The chemical problem at this site on dephospho-CoA kinase from Thermoplasmata is that its few nonpolar side chains sit among many charged ones, mostly lysines and arginines. A binder has to cover the greasy spots without stranding the charges beside them. Here a script tries swaps on a 73-residue minibinder, always building on the best design so far, the incumbent. All structures and binding outcomes are a model's in silico predictions, not measurements.

Target sequence: MKIIAFTGMPASGKSEAVQLAKDKGIPVVRMGDLVWEETKRQGKTLDNKHVGFVANNMRKTHGMDVWAKRTVEKIHTLKNPSLVVIDGIRNKEEIEYFKKKLGLDFYVVAIEASDELRRKRAIDRGRTDDSRDLKDLEERDRRESSWGVQKVIAEADIRIPNNGSLDQFKTQVLSVFNKL

Starting binder: MTIEEQLAQADTDYRNYVREAPVAHKQFVASPGEYGDGDNPADFKRRAKKVLRESIELATRNHRARVAEILAQ

Computed backbone of the complex, before any changes:
């Protein structure tokens, strides 16, 4: 069983790569869904305050890699897939846990796009107010940079550029799925 | 606390949760925050609606179990 974690800055094309995995019938374990499930299990309504509290309190109580541990547990419930995708890695401690636990079966795949293209995509996909869509992207960039996503990208095992057409990008992503 | 008071409290807690969960869902979908999916808002909305449904189902099962425990005293 091979395991891929996609990483990339906001609007880099990571969600398209995850959707391709879903379309191919590749299991996707979304780490944020595990936070939502714990929020539900604790009897809390699903909102930003409760989700944020649960995510951070569990990290404080059980370690910065708690969601990586739960991700591996979830993967082990799957019926021997040849490939699994992990979505939503936040920090280096999670990558370190995956490398320790999964070893040579684990790959970090960075999706890279220029800042100019990411801004254009945020406008094209967003609301009719370009300045607001760019502010939203800047805030997401700042938030993900505070989590250390750029360091995760720098240490990736595989890099997929997304500076051309969507079809070119999809072809490269599918090639990675087929080689693993 | 009497059995009747316990049952009334269980009903109040359940009704409050069922009333509040859709309100929280609407706010969460409108402003997803850091655990949303800004790159795929349609998928986020679909997944959040599924979790809302599941949360109400779980609350209903937990309520029924709580009532059964009260009555079995």
């Amino acid at each position: 069983m091979k395991i891929i974690a996609f990483t990339g800055m906001p609007a880099s094309g990571k969600s398209e790569a995850v959707q391709l995995a879903k379309d191919k019938g590749i299991p996707v374990v979304r780490m944020g869904d595990l936070v939502w499930e714990e929020t539900k299990r604790q009897g809390k309504t699903l909102d930003n305050k409760h989700v944020g509290f649960v995510a951070n309190n569990m990290r404080k109580t059980h370690g910065m890699d708690v969601w990586a541990k739960r991700t591996v547990e979830k993967i082990h419930t799957l019926k021997n897939p040849s490939l699994v995708v992990i979505d939503g890695i936040r920090n280096k401690e999670e990558i370190e846990y995956f490398k320790k636990k999964l070893g040579l079966d684990f790959y970090v795949v960075a999706i890279e796009a220029s800042d100019e293209l990411r801004r254009k995509r945020a406008i094209d996909r967003g609301r009719t107010d370009d300045s607001r869509d760019l502010k939203d992207l800047e805030e997401r960039d700042r938030r993900e940079s505070s989590w250390g996503v750029q360091k995760v990208i720098a240490e990736a095992d595989i890099r997929i550029p997304n500076n051309g057409s969507l079809d070119q990008f999809k072809t490269q992503v599918l090639s990675v799925f087929n080689k693993l | 606390m009497t059995i009747e008071e316990q049952l009334a409290q269980a009903d109040t807690d359940y009704r409050n949760y069922v009333r509040e969960a859709p309100v929280a869902h609407k706010q969460f979908v409108a402003s997803p925050g850091e655990y949303g999916d800004g790159d795929n808002p349609a998928d986020f909305k679909r997944r959040a609606k599924k979790v809302l449904r599941e949360s109400i189902e779980l609350a209903t099962r937990n309520h029924r179990a709580r009532v059964a425990e009260i009555l079995a005293q």

## Step 1: G36T + D43I

The binder's loop residue Gly36 only grazes target Arg30, while Asp43, in its second helix, forms a salt bridge with target Lys22. Following these swaps, the binder is predicted to bind less tightly.

Thr36 brushes target Trp36 and Arg90, Ile43 hardly reaches target Gln19, and binder Glu34 loses its salt bridge to target Arg90. Giving up charge pairs for glancing contacts probably explains the decline.

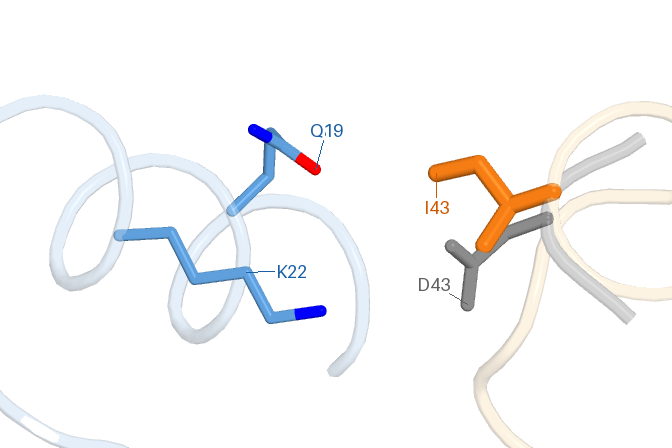
D43I near target Gln19 and Lys22, with the old side chain gray, the new one orange and target residues blue. Here and below, any dashes link polar atoms that lie close in one sampled model; some don't hold up in repeat predictions, and the text doesn't count them.

## Step 2: A24V + F28I

Both positions lie in the binder's first helix. Ala24 rests against target Asp47, and Phe28 against target Trp36, Leu46, Asp47 and Asn48. With this pair, predicted binding weakens sharply.

The model cannot place the binder reliably, so there are no new contacts to read. Both replacements are beta-branched, which helices tolerate less well, and isoleucine may not cover what the ring did.

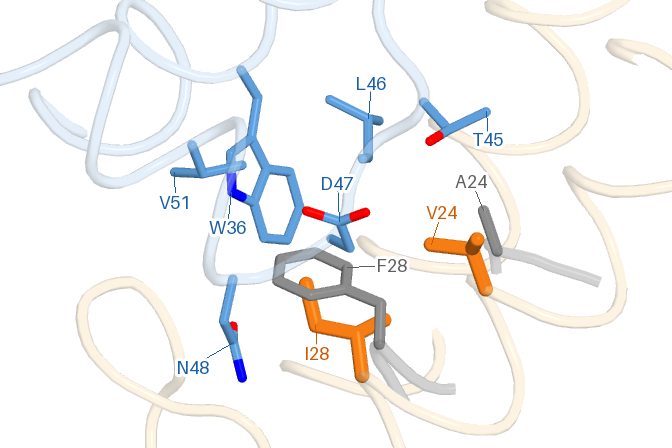
F28I and A24V with target Trp36, Leu46, Asp47 and Asn48.

## Step 3: Y17Q + G38E

Tyr17, in the binder's first helix, lies against target Gly43 and Thr45, while Gly38 in its loop skims target Arg140. Our model suggests that these swaps hinder recognition of the target.

Gln17 keeps no lasting contact. Glu38 pairs with target Arg30 but also approaches target Asp87, a like charge. Either the lost ring or the repulsion could outweigh the new salt bridge.

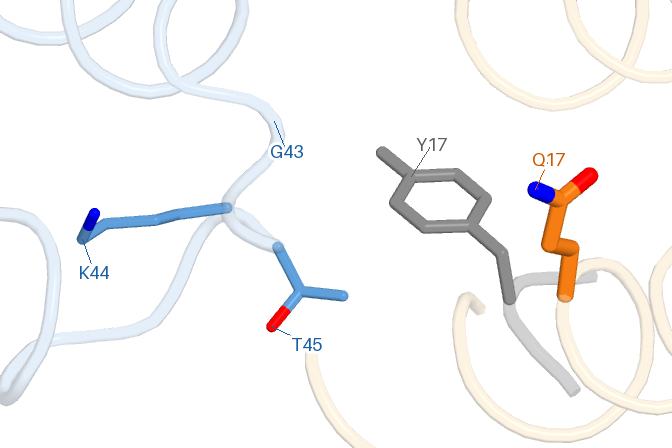
Y17Q beside target Gly43, Lys44 and Thr45.

## Step 4: E34Y + S55L

The binder's loop residue Glu34 makes a salt bridge and a backbone hydrogen bond with target Arg90, and touches target Arg143 and Trp147. Ser55, in the second helix, meets target Lys40. What happens to predicted binding is that it goes down.

Tyr34 retains only target Trp147, and Leu55 gains no partner beyond target Lys40. Removing an acid from between two arginines is the likelier cost.

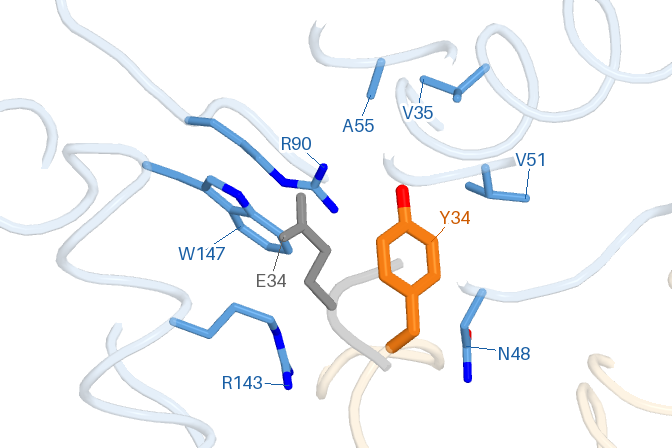
E34Y with target Arg90, Arg143 and Trp147.

## Step 5: F28M + D39Y

Binder Phe28 covers target Trp36 and residues 46 to 48. Asp39, in the binder's loop, pairs with target Arg140 and hydrogen bonds to the backbone of target Ala11. Following these swaps, the binder is expected to hold the target less tightly.

Met28 keeps most of the ring's neighbors but misses target Asn48, and Tyr39 simply leans on target Ser15. Both sites give something up, so either could be responsible.

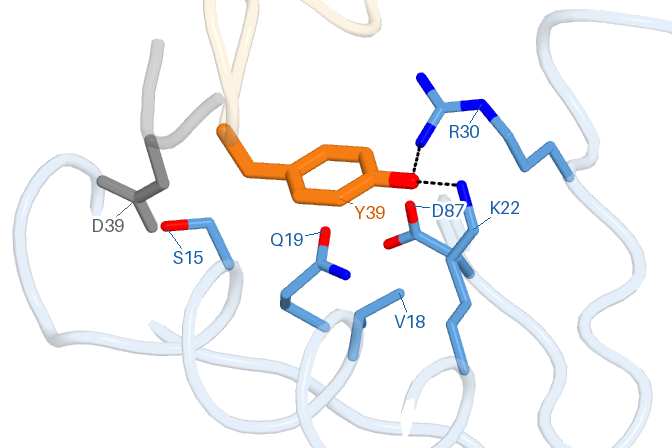
D39Y near target Ser15, Gln19 and Arg30, with the old binder laid onto the new pose.

## Step 6: P32K + F44N

The binder's loop residue Pro32 has only marginal contact with target Asn48, while Phe44, in the second helix, sits against target Trp36. With these swaps, computed binding weakens greatly.

No trustworthy pose emerges. Asparagine is a small, polar substitute for an aromatic partner to tryptophan, and losing the proline may also loosen the loop.

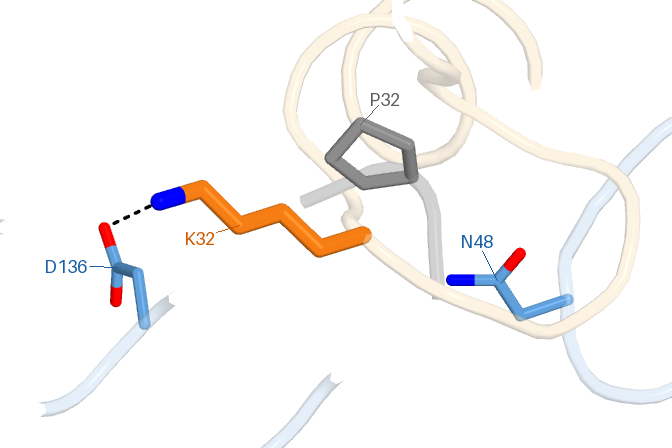
P32K near target Asn48 and Asp136.

## Step 7: R47E + E54D

In the binder's second helix, Arg47 pairs with target Asp33 and lies against target Trp36 and Arg30, despite the latter's like charge. Glu54 pairs with target Lys40. Our model suggests that these swaps severely hinder recognition.

The binder's placement becomes uncertain. Reversing the charge at 47 might suit target Arg30, but it would put an acid beside target Asp33. Aspartate at 54 also has less reach than glutamate.

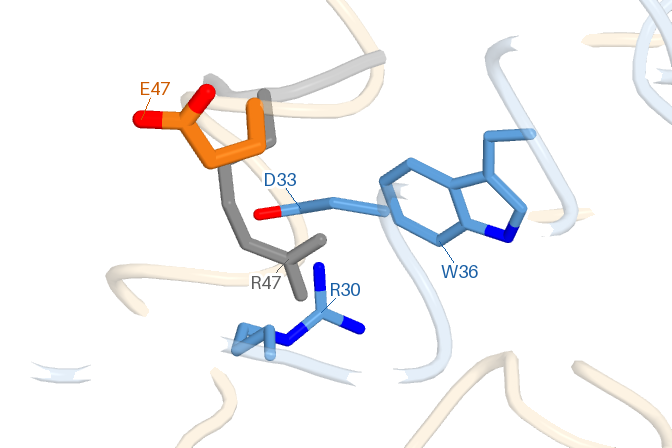
R47E with target Arg30, Asp33 and Trp36.

## Step 8: G38P + V51M

Binder Gly38 just skims target Arg140, and Val51, in the second helix, contacts only target Leu46. What happens to binding in the model is that it goes up, making this the incumbent.

Pro38 settles against target Arg140, and Met51 spans target Trp36, Lys40 and Leu46. Binder Asp37 gains a salt bridge to target Arg30, although binder Glu34 loses its bridge to target Arg90. Methionine plausibly fills space that valine cannot reach, and proline may stiffen the loop.

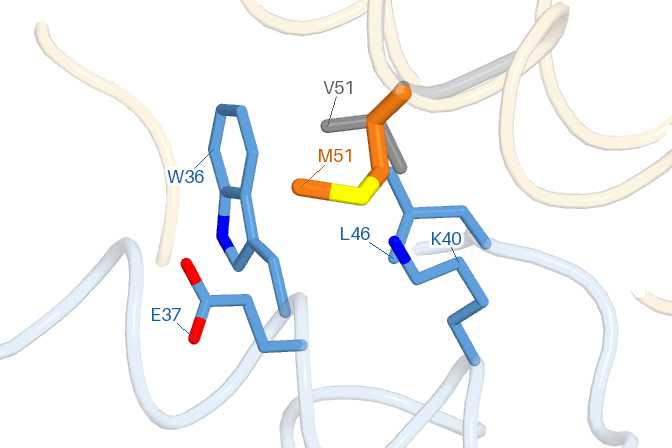
V51M among target Trp36, Glu37, Lys40 and Leu46.

## Step 9: E20H + F44V

Glu20, in the binder's first helix, is at the fringe of target Thr45, and binder Phe44 rests on target Trp36. Following these swaps, the binder is predicted to bind less tightly than the incumbent.

His20 stays peripheral, while Val44 scarcely reaches the tryptophan, suggesting that valine is too short. Binder Tyr17 also slips off target Gly43 and Lys44.

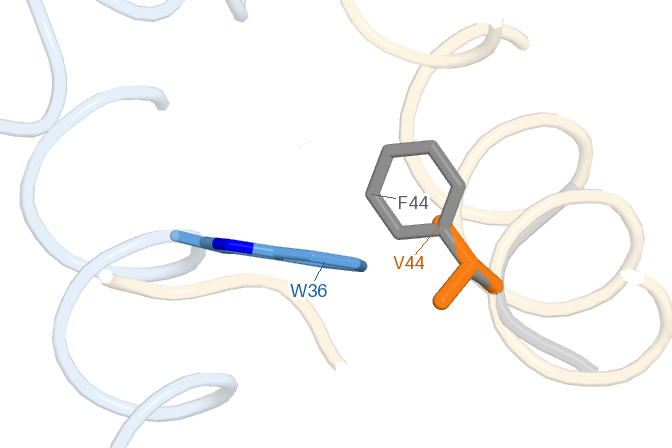
F44V beside target Trp36.

## Step 10: E20Y + F44Q

The same binder positions change: Glu20, grazing target Thr45, and Phe44, against target Trp36. With this pair, modelled binding weakens.

Tyr20 finds no consistent partner, and binder Tyr17 again loses target Gly43 and Lys44. Gln44 does reach the tryptophan, so contact alone may not suffice: an amide offers less nonpolar surface than a phenyl ring.

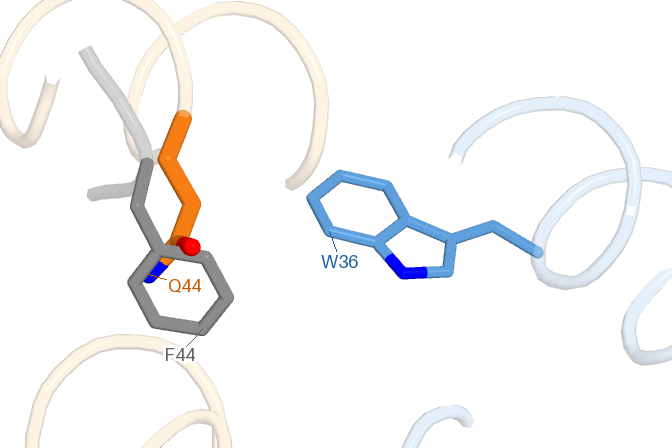
F44Q beside target Trp36.

## Step 11: D43N + F44I

These neighbors in the binder's second helix do different jobs, Asp43 pairing with target Lys22 and Phe44 lying against target Trp36. Our model suggests that the swaps strongly hinder recognition.

The model settles on no dependable arrangement. Asparagine removes a charge, and isoleucine, though greasy, lacks a flat face. Four different replacements of Phe44 now accompany losses, which points to the ring even though none is tested alone.

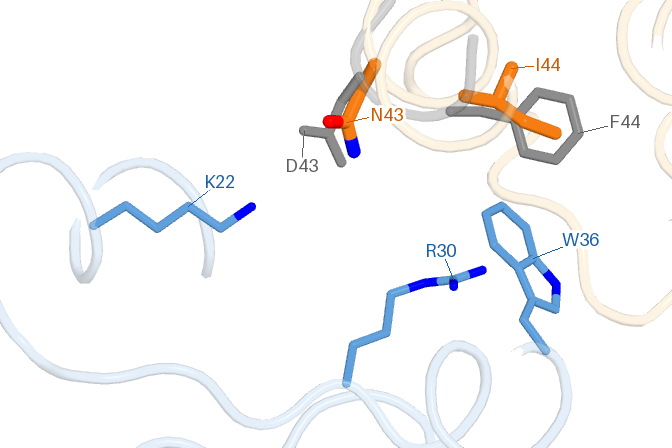
D43N and F44I with target Lys22, Arg30 and Trp36.

## Step 12: Q27A + S55I

Gln27, in the binder's first helix, has no regular target partner, and binder Ser55 touches target Lys40. What happens to predicted binding is that it rises, and both swaps join the incumbent.

Ala27 remains out of contact, while Ile55 reaches target Leu46 as well as Lys40. Binder Pro32 gains a backbone hydrogen bond to target Asn48. Extra nonpolar packing is the likely benefit, though alanine may help stabilize the helix. Leucine at 55 misses target Leu46 in step 4, but on a different background.

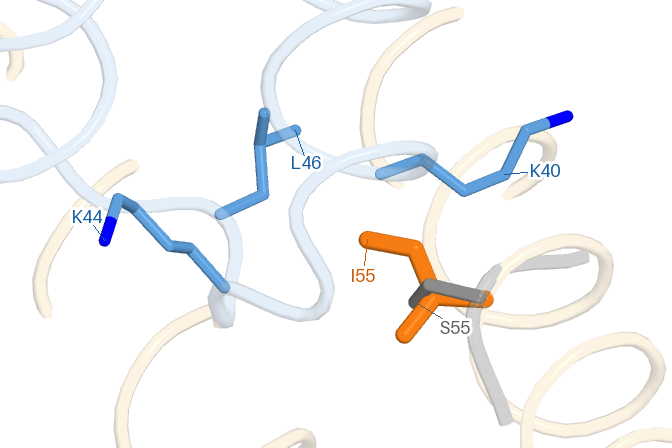
S55I with target Lys40, Lys44 and Leu46.

## Step 13: A21Y + F28R

Ala21, in the binder's first helix, brushes target Thr45. Binder Phe28 now contacts target Trp36, Leu46, Asp47, Asn48 and Val51. Following these swaps, the binder is expected to bind far less tightly.

No credible pose results. Arginine would bring a charge into a largely nonpolar niche, and tyrosine may be too bulky at 21.

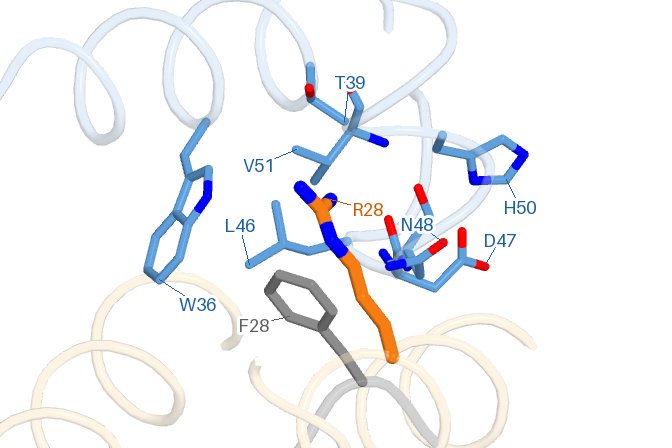
F28R near target Trp36, Leu46, Asp47 and Val51, with the variant laid onto the earlier design's pose.

## Step 14: Y17E + R47Q

Binder Tyr17 covers target Gly43, Lys44 and Thr45 and hydrogen bonds to the Lys44 backbone. Binder Arg47 engages target Arg30, Asp33 and Trp36. With these swaps, predicted binding weakens drastically.

Glu17 holds no stable contact, and Gln47 only grazes target Trp36. Any relief of repulsion from target Arg30 apparently cannot offset the lost packing and salt bridge.

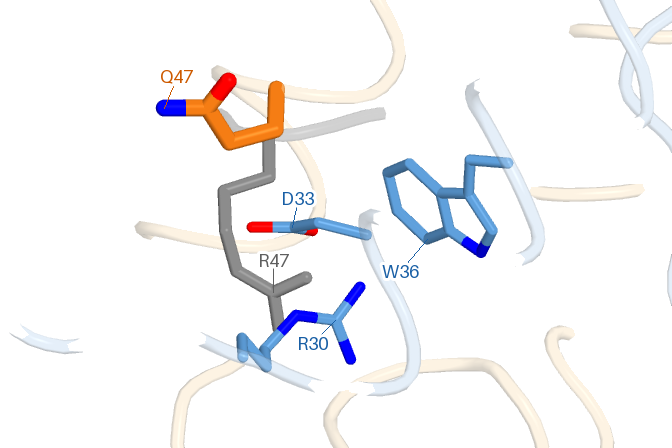
R47Q with target Arg30, Asp33 and Trp36.

## Step 15: R47Y + E54G

Binder Arg47 lies on target Arg30 and Trp36 and pairs with target Asp33, while binder Glu54 pairs with target Lys40. Our model suggests that these swaps greatly hinder recognition.

The pose is too uncertain to interpret. Neither replacement can form a salt bridge, and glycine probably destabilizes the helix too.

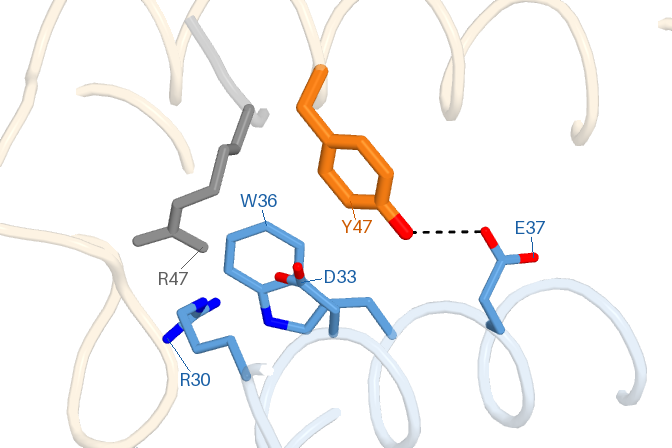
R47Y near target Arg30, Asp33, Trp36 and Glu37.

## Step 16: F28W + E54Y

Binder Phe28 nestles between target Trp36, Leu46, Asp47, Asn48 and Val51, and binder Glu54 is the charge partner of target Lys40. What happens to computed binding is that it falls steeply.

Trp28 keeps all five neighbors, and Tyr54 touches the lysine but cannot balance its charge. Binder Asp43 and Arg47 both lose contact with target Arg30. The larger ring may shift the binder, though the contacts do not fully explain so large a drop.

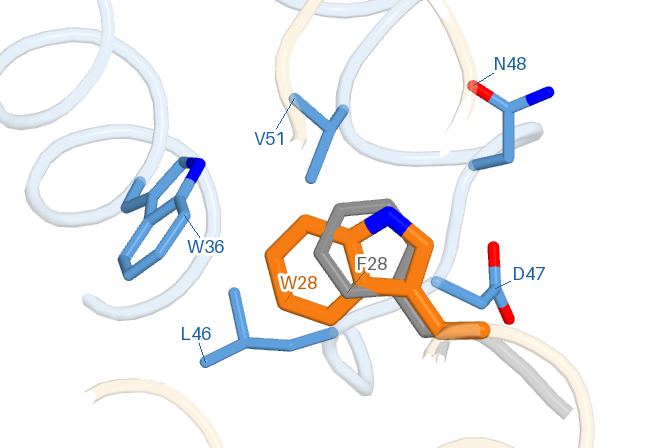
F28W among target Trp36, Leu46, Asp47, Asn48 and Val51.

## Step 17: Y17E + E34D

Binder Tyr17 lies along target residues 43 to 45. Binder Glu34 now pairs with target Arg143 and makes a backbone hydrogen bond to target Arg90. Following these swaps, the binder is predicted to bind less tightly.

Asp34 preserves those interactions while Glu17 again loses contact, so position 17 is the main suspect. Step 14 shares Y17E and fares much worse, suggesting that R47Q costs more than E34D.

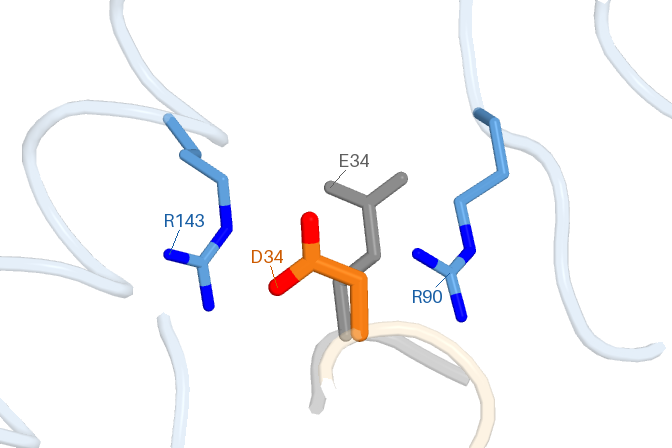
E34D with target Arg90 and Arg143.

## Step 18: Y17F + V23A

Binder Tyr17 combines packing along target residues 43 to 45 with a hydrogen bond to the target's Lys44 backbone. Val23, in the same helix, has no persistent target contact. With these swaps, predicted binding improves, and both are kept.

Phe17 retains the packing without the hydrogen bond, and binder Ala24 picks up target Thr45. The ring seems to matter more than the hydroxyl. Ala23 stays out of contact but may contribute by favoring the helix.

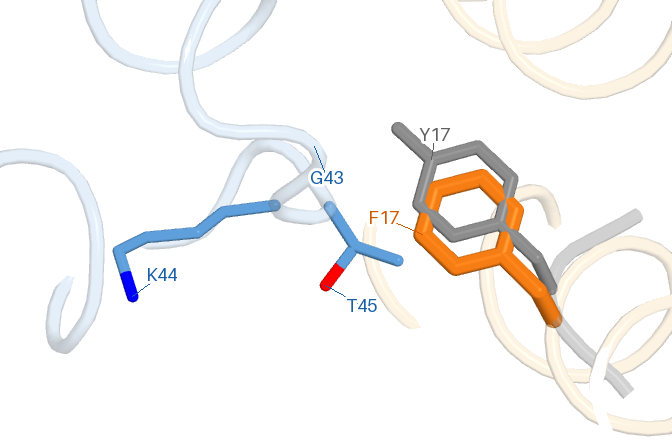
Y17F against target Gly43, Lys44 and Thr45.

## What this target wants

The best design carries Y17F + V23A + Q27A + G38P + V51M + S55I. It is predicted to bind far better than the start, with a confidently modelled interface.

Final binder: MTIEEQLAQADTDYRNFVREAPAAHKAFVASPGEYGDPDNPADFKRRAKKMLREIIELATRNHRARVAEILAQ

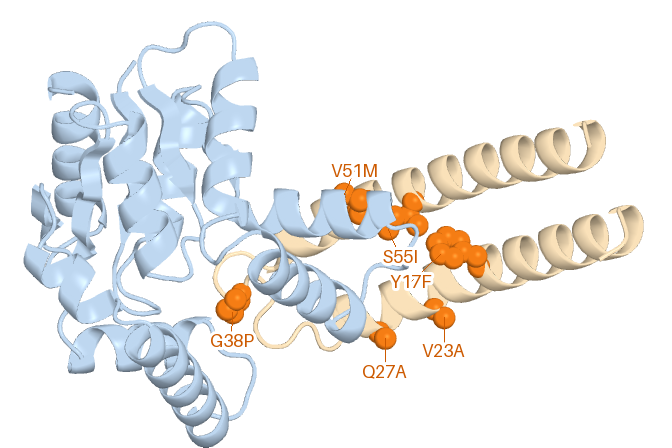
The whole final complex, with the target pale blue, the binder pale orange and side chains that differ from the start as orange spheres.

Since every step changes two residues, preferences at single positions are inferences. The predictions favor a nonpolar core around target Trp36 and Leu46, with phenylalanine at binder positions 28 and 44, methionine at 51 and isoleucine at 55. They also favor a phenyl ring at binder position 17, along the target's Gly43 to Thr45 loop, and proline at 38 against target Arg140.

Around that core, the predictions favor matched charges. Binder Glu34 pairs with target Arg90 and Arg143, binder Asp39 with target Arg125 and Arg140, binder Asp43 with target Lys22, and binder Glu54 with target Lys40. Binder Arg47, which meets target Asp33 and Trp36, appears worth keeping despite nearby target Arg30.

The model argues against trading those charges for neutral side chains, putting glutamine or glutamate at binder position 17, or replacing either core phenylalanine, even with another hydrophobic residue. The predicted gains come with side chains that extend nonpolar contact while the core rings and charged residues stay in place.